# Side-chain edits to a minibinder for a halobacterial nucleotidyl transferase domain

The target was a polymerase nucleotidyl transferase domain-containing protein from Halobacteria, possibly just one domain of it. The site was mostly helical, mixing nonpolar and acidic side chains, with a loop arginine alongside.

Target sequence: MNVLGSNGLVVESLESNQRLVQINRDRLCVPDDPILRIPQPEYHRPVKAAVEELREKISDVVGVILYGSVARGEADRRSDIDLWVLTRSGRAEGQREANAVARDLEEVSFDGDRYAYDIDVEAVQAIPTYTEDIREIVVSGIPIYKTSDFETVENLLLEEGGNDE

Starting binder, 79 residues: HKEEEEEEKKRMLRILLNMFLMFLTMESKLKKKDKVTEEELEEFRKLYDELWDFAEELAEKYGSPAAKKLLKYLEEFRQ

Folding the sequences together gives this model.
Amino acid sequence: MNVLGSNGLVVESLESNQRLVQINRDRLCVPDDPILRIPQPEYHRPVKAAVEELREKISDVVGVILYGSVARGEADRRSDIDLWVLTRSGRAEGQREANAVARDLEEVSFDGDRYAYDIDVEAVQAIPTYTEDIREIVVSGIPIYKTSDFETVENLLLEEGGNDE
Amino acid sequence: HKEEEEEEKKRMLRILLNMFLMFLTMESKLKKKDKVTEEELEEFRKLYDELWDFAEELAEKYGSPAAKKLLKYLEEFRQ
Repeated sequence: MNVLGSNGLVVESLESNQRLVQINRDRLCVPDDPILRIPQPEYHRPVKAAVEELREKISDVVGVILYGSVARGEADRRSDIDLWVLTRSGRAEGQREANAVARDLEEVSFDGDRYAYDIDVEAVQAIPTYTEDIREIVVSGIPIYKTSDFETVENLLLEEGGNDE
Repeated sequence: HKEEEEEEKKRMLRILLNMFLMFLTMESKLKKKDKVTEEELEEFRKLYDELWDFAEELAEKYGSPAAKKLLKYLEEFRQ
């Protein structure tokens, strides 16, 4: 992905099995899309696709965070796309669905490349037990999908940890 | 001491977080049921009221931005 594609200034389409490059005028002044915060643009489509599938297949999703080397802009071809999914209930069922999403998407090509996924699902009930680990993911990651429930949890976690300054 | 006040604020925020997580859990369970007992509704209302009261205390005592936002969330939820 070249520099023009990294900011949504250039639109590429996979639907035609061709790369169509054109100026995306609708995206010139839209810095709020969380996908655009991903430093390496080759991860934009595979991450977006995964989050869309997770939201569709897992019930009661309150948030999805990208973390790890992809979120830090340090990923290479050996790196997994690390995703963390917060649900209100059904952690075991959610994890099974997430594993299926990962397996299915590993067979999909994005701009001629395939990607590996490592997707962890947690229920809100686990947060008191793993508060510090979850706070680290929230502080260092990129929230690709957030609900008002997640924003409230996020606000409390960050203020309690002193990270909201 | 300022350090002691900050630790107390952190403790109260942790309690508020845990109460909110309980609220989310209970709401999710009740929304999935075809039939909800009057006892279950009363437990939920009690948790809502306790959550509100605790958030209000944090907002008043410490000016907590997260507690203030939670109160707004709960106000909208009451609708």

Nothing was measured: all structures were computed, and every verdict on binding came from a prediction of interface quality. Each round edited the parent, meaning the best design so far, and was compared with it.

## Round 1: arginine in place of Leu13

Leu13, in the binder's first helix, lay against the target's Glu159 and Glu160. Predicted affinity fell sharply with arginine. The new residue formed a salt bridge with Glu159, but the binder's Lys9 lost its own, so the edit may have merely traded ion pairs while sacrificing leucine's nonpolar bulk.

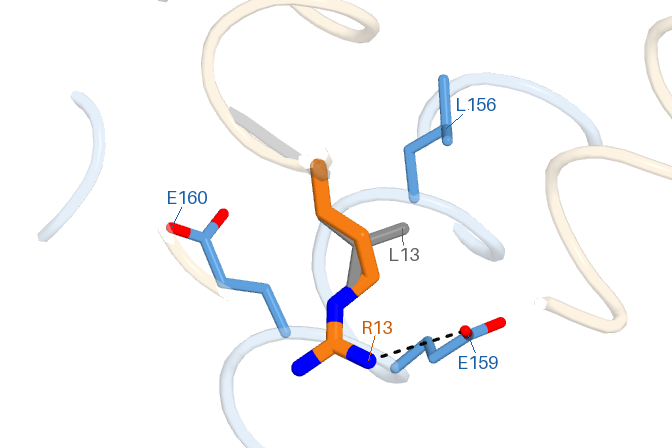
Arginine (orange) in place of Leu13 (gray), with target residues Leu156, Glu159 and Glu160 in blue. Here and below, any dashes link polar atoms that lie close in one sampled model; a bond that most other predictions lack is treated as absent in the text.

## Round 2: tyrosine in place of Leu21

Further along that helix, Leu21 rested on the target's Val124, Ile127 and Pro128. The edit was predicted to be very harmful. No reliable binding arrangement emerged, perhaps because the ring was too large for this spot.

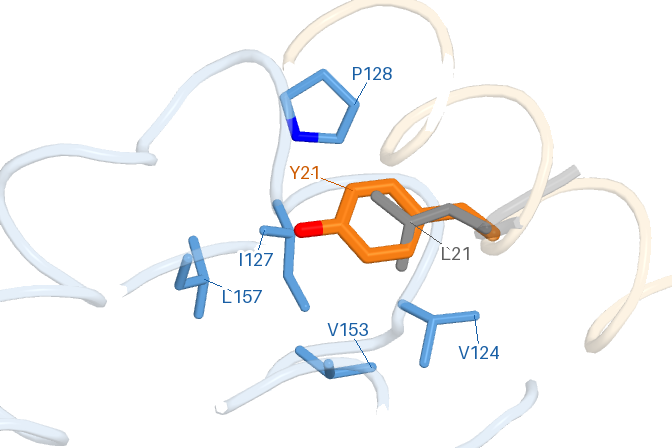
Tyrosine in place of Leu21, near target Val124, Ile127 and Pro128.

## Round 3: tryptophan in place of Tyr73

In the binder's third helix, Tyr73 touched the target's Ser148 and hydrogen-bonded to Asp149. Predicted affinity rose, and this design became the parent. Tryptophan hydrogen-bonded to both residues, while the binder's Leu24 and Ser28 gained, respectively, packing and a hydrogen bond with the target's Arg88. The indole probably suited this polar patch by combining a broad face with a hydrogen-bond donor.

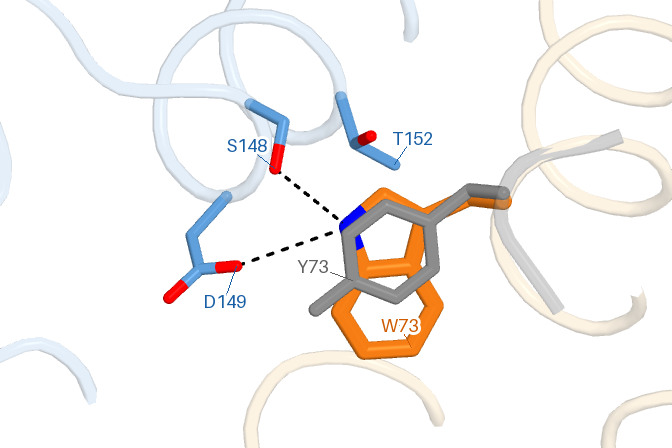
Tryptophan in place of Tyr73, with target Ser148, Asp149 and Thr152.

## Round 4: valine in place of Phe20

The ring of Phe20, in the first helix, sat on the target's Thr152 and Val153. Valine brought a large fall in predicted affinity. It reached Thr152 and Leu156 but not Val153, and the binder's hydrogen bonds to Arg88 disappeared. The smaller side chain likely left the middle of the interface underfilled.

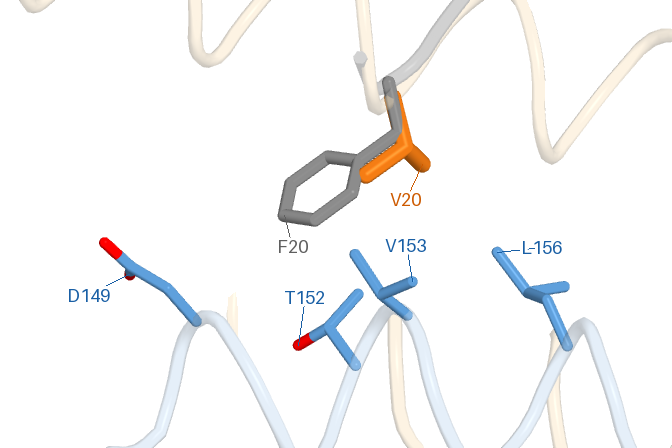
Valine in place of Phe20, with target Thr152, Val153 and Leu156.

## Round 5: glutamate in place of Leu24

One turn on, Leu24 lay against the target's Arg88 and Asp149, its backbone hydrogen-bonding to Arg88. Glutamate was predicted to be strongly harmful. It paired with Arg88 but sat near the like-charged Asp149. The binder shifted, and its Glu27 and Ser28 lost their bonds to Arg88. Repulsion and the cost of stripping water from a charge may both have contributed.

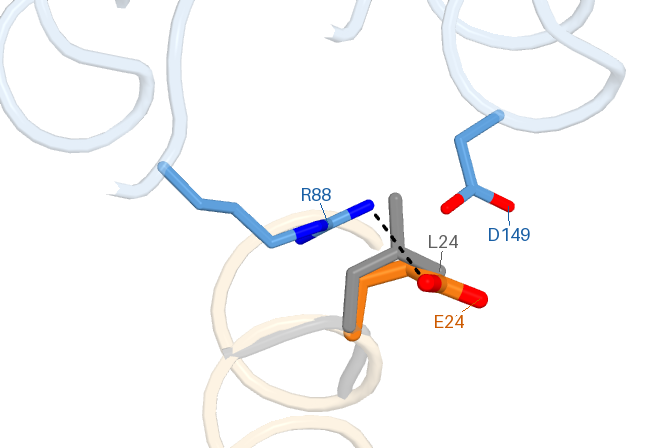
Glutamate in place of Leu24, with target Arg88 and Asp149 and the parent overlaid on the new pose.

## Round 6: lysine in place of Leu24

This edit put a positive charge where leucine had touched Arg88 and Asp149. Predicted affinity fell steeply. Lysine made a salt bridge with Asp149, but Glu27 and Ser28 again let go of Arg88. Since both charges fared badly, the position seemed to need nonpolar packing more than an ion pair.

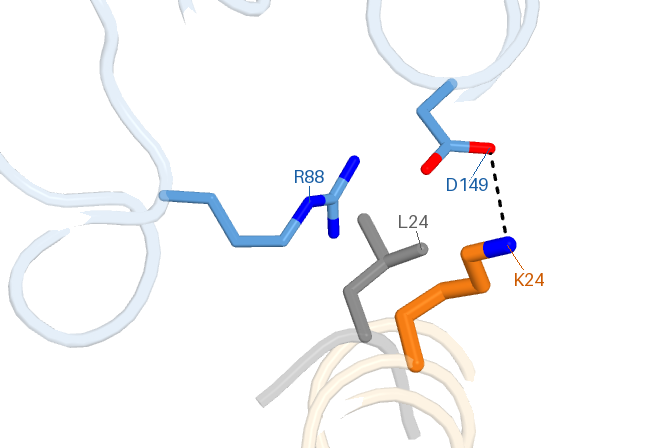
Lysine in place of Leu24, with target Arg88 and Asp149.

## Round 7: asparagine in place of Leu24

Asparagine offered a neutral, polar group at leucine's spot beside Arg88 and Asp149. The prediction was that it would be very harmful. The model found no dependable pose, leaving no contacts to interpret, though the result suggested that polarity was costly even without charge.

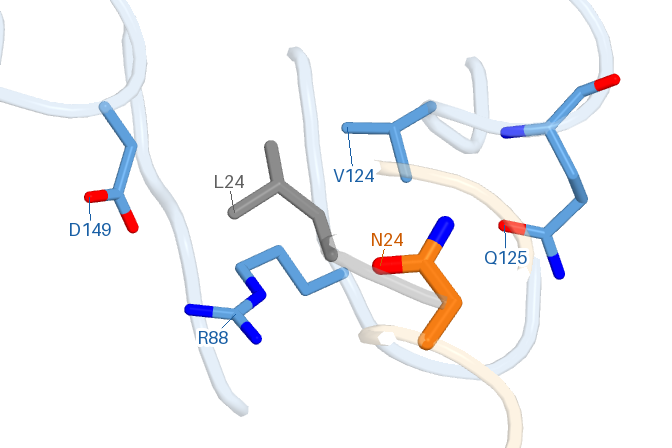
Asparagine in place of Leu24, overlaid on the parent's pose, with target Arg88, Val124 and Asp149.

## Round 8: valine in place of Leu21

Valine shortened the binder side chain facing the target's Val124, Ile127 and Pro128. The edit was predicted to be helpful and joined Trp73 in the parent. Valine kept those contacts and added Gln125, while the binder's Leu17 reached Ile127 and Leu24 reached Val124. Taken with the tyrosine result, this suggested a tight spot where less bulk let the helix settle closer.

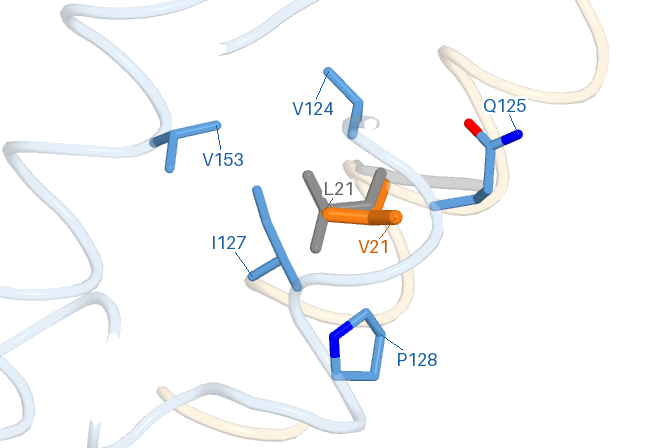
Valine in place of Leu21, with target Val124, Gln125, Ile127 and Pro128.

## Round 9: histidine in place of Lys69

Lys69, in the third helix, only grazed the target's Asn155. Predicted affinity stayed about level, so lysine remained. Histidine leaned on Thr152 and hydrogen-bonded to it, but such a bond at the rim may do little more than replace one with water.

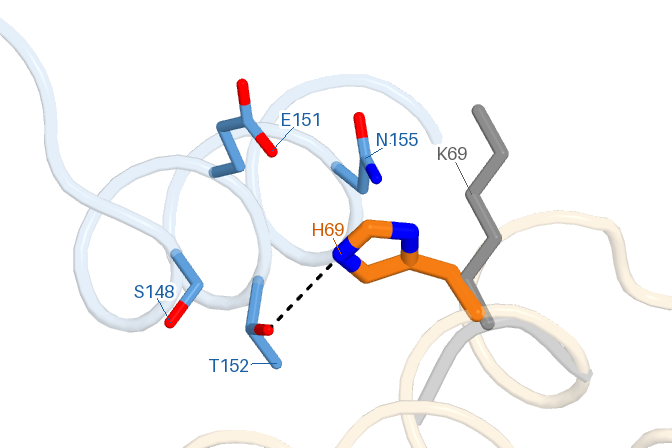
Histidine in place of Lys69, with target Thr152 and Asn155.

## Round 10: tyrosine in place of Lys2

At the start of the first helix, Lys2 had no lasting contact with the target. Tyrosine was predicted to be harmless, but was not retained. It made no steady contact either, presumably being too distant to matter.

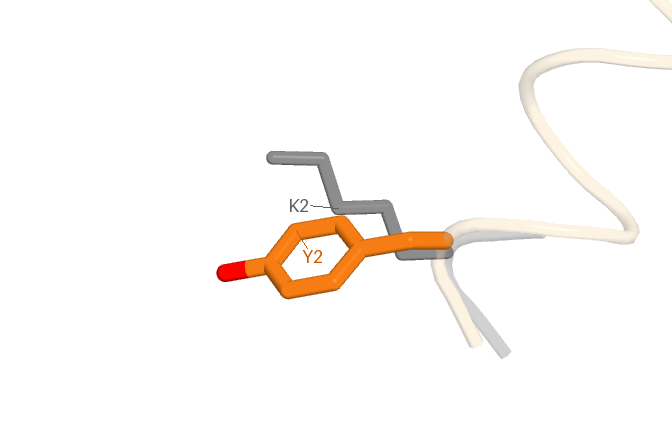
Tyrosine in place of Lys2, with no target residue near enough to draw.

## Round 11: isoleucine in place of Leu24

By now the binder's Leu24 touched Val124 as well as Arg88 and Asp149 on the target. Its isomer left predicted affinity essentially unchanged, and the parent stood. Isoleucine kept only the Val124 contact, while the binder's Phe20 reached Asp149. Similar size and nonpolar character apparently mattered more than leucine's exact contacts.

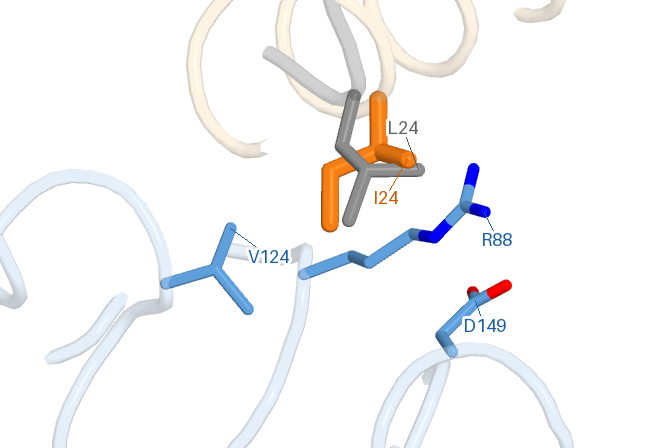
Isoleucine in place of Leu24, with target Arg88, Val124 and Asp149.

## Round 12: glutamate in place of Arg45

Arg45, in the binder's second helix, made no steady contact with the target. Reversing its charge was predicted to be harmless, and the parent kept arginine. Glutamate also stayed clear of the target, which likely explained the indifference.

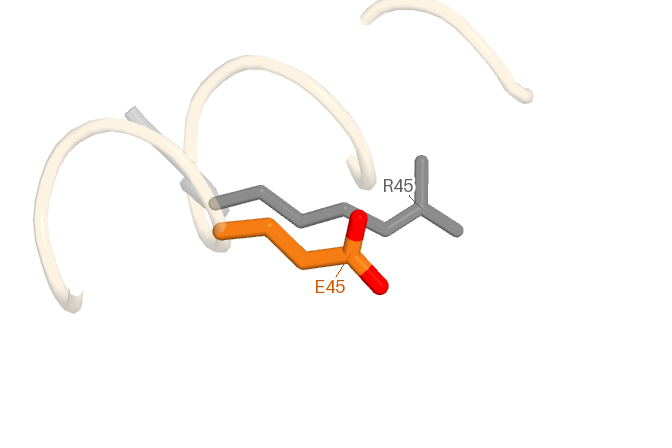
Glutamate in place of Arg45, with no target residue within drawing range.

## Round 13: phenylalanine in place of Leu24

Here an aromatic ring took leucine's place among the target's Arg88, Val124 and Asp149. Predicted affinity fell. The ring touched the same residues, but the backbone bond to Arg88 went, as did the binder's Leu17–Val153, Leu70–Thr152 and Trp73–Ser148 links, the last a hydrogen bond. Extra bulk may have unsettled the surrounding fit.

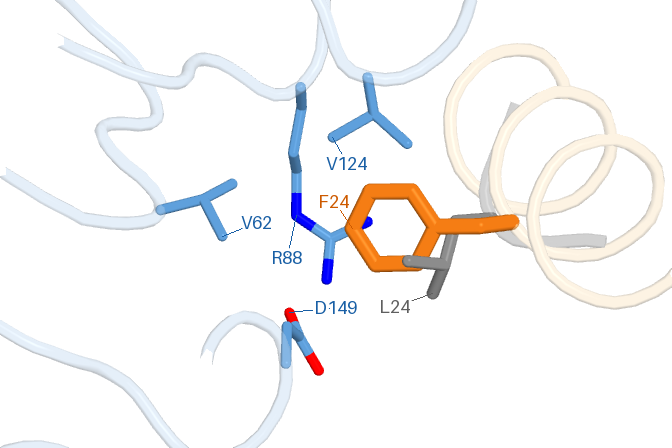
Phenylalanine in place of Leu24, with the parent overlaid on the new pose and target Arg88, Val124 and Asp149.

## Round 14: isoleucine in place of Leu17

Leu17, in the first helix, nestled among the target's Ile127, Val153, Leu156 and Leu157. Predicted affinity hardly moved, and the edit was not carried forward. Isoleucine held Leu156 and Leu157 and met Glu160, but left Ile127 and Val153. This nonpolar patch seemed to accept either shape.

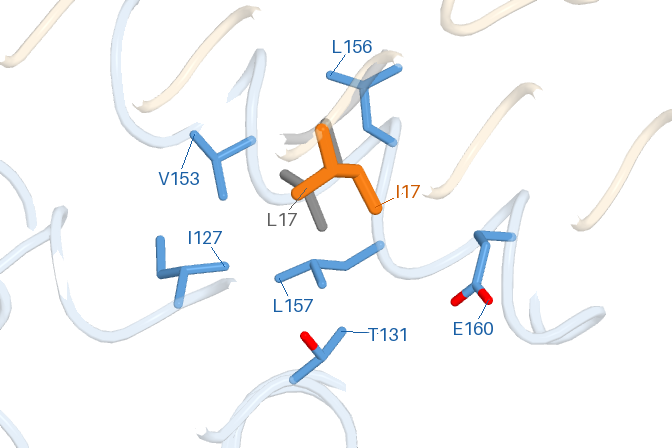
Isoleucine in place of Leu17, with target Ile127, Val153, Leu156, Leu157 and Glu160.

## Round 15: tryptophan in place of Leu24

The largest side chain went where leucine had met Arg88, Val124 and Asp149. It was predicted to be severely harmful. Tryptophan additionally reached the target's Val62 and Val153, but the binder's Leu17 lost Val153 and Trp73 lost its hydrogen bond to Ser148. Faring worse than phenylalanine, it pointed to crowding despite the wider contact.

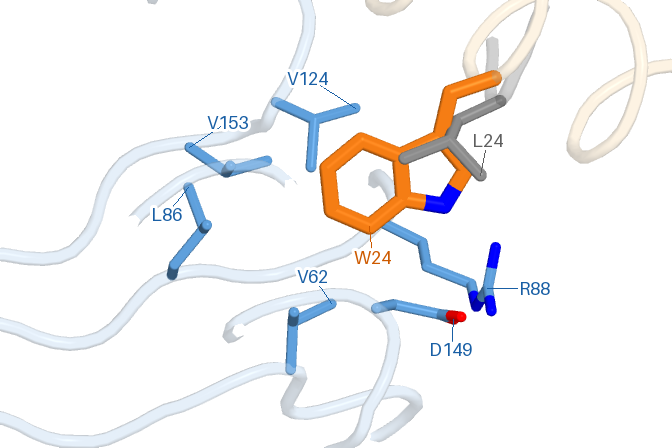
Tryptophan in place of Leu24, with target Val62, Arg88, Val124, Asp149 and Val153.

## Round 16: glutamine in place of Leu24

Glutamine brought a flexible amide to leucine's position against Arg88, Val124 and Asp149. The fall in predicted affinity was large. It hydrogen-bonded to Asp149 but lost Arg88 and Val124, and the binder's Glu27 and Ser28 released Arg88 too. Once more, a polar bond seemed a poor exchange for nonpolar packing.

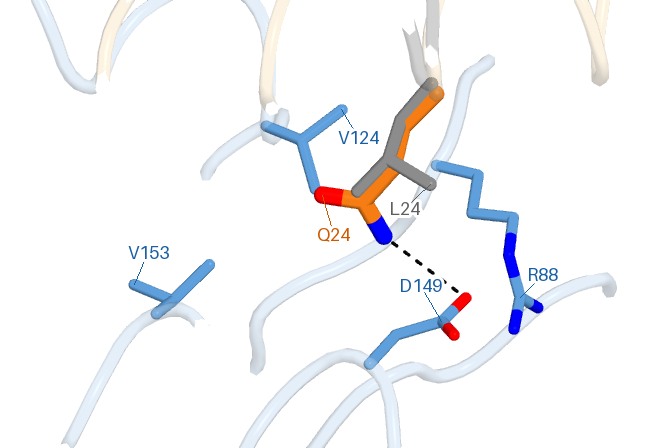
Glutamine in place of Leu24, with target Arg88, Val124 and Asp149.

## What the predictions favored

The best design came from round 8, with tryptophan in place of Tyr73 and valine in place of Leu21. Its predicted affinity was far above the start's, with a confidently modelled interface.

Final sequence: HKEEEEEEKKRMLRILLNMFVMFLTMESKLKKKDKVTEEELEEFRKLYDELWDFAEELAEKYGSPAAKKLLKWLEEFRQ

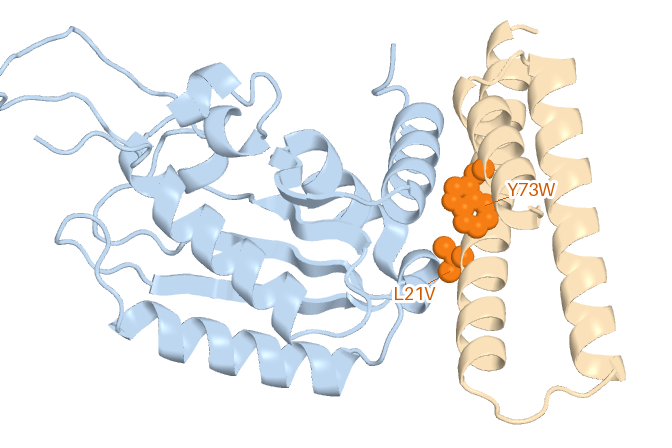
The final complex, target pale blue and binder pale orange, with the changed side chains as orange spheres.

The predictions favored a nonpolar stripe along the binder's first helix, sized to each spot. That meant leucine over arginine at 13, leucine or isoleucine at 17 against the target's Leu156 and Leu157, phenylalanine over valine at 20 against Thr152 and Val153, and compact valine at 21 against Val124, Ile127 and Pro128. Position 24 accepted leucine or isoleucine, but none of the charged, amide or aromatic residues tried.

Around that stripe, tryptophan was preferred at 73, hydrogen-bonding to the target's Ser148 and Asp149. The binder's Lys9, Arg14 and Glu27 formed salt bridges with Glu159, Glu132/Glu160 and Arg88 respectively, though their importance went untested. Edits at 2, 45 and 69 made little predicted difference. The things to avoid were bulky rings at 21 or 24, shrinking Phe20, and giving up a well-fitted leucine for a salt bridge or hydrogen bond.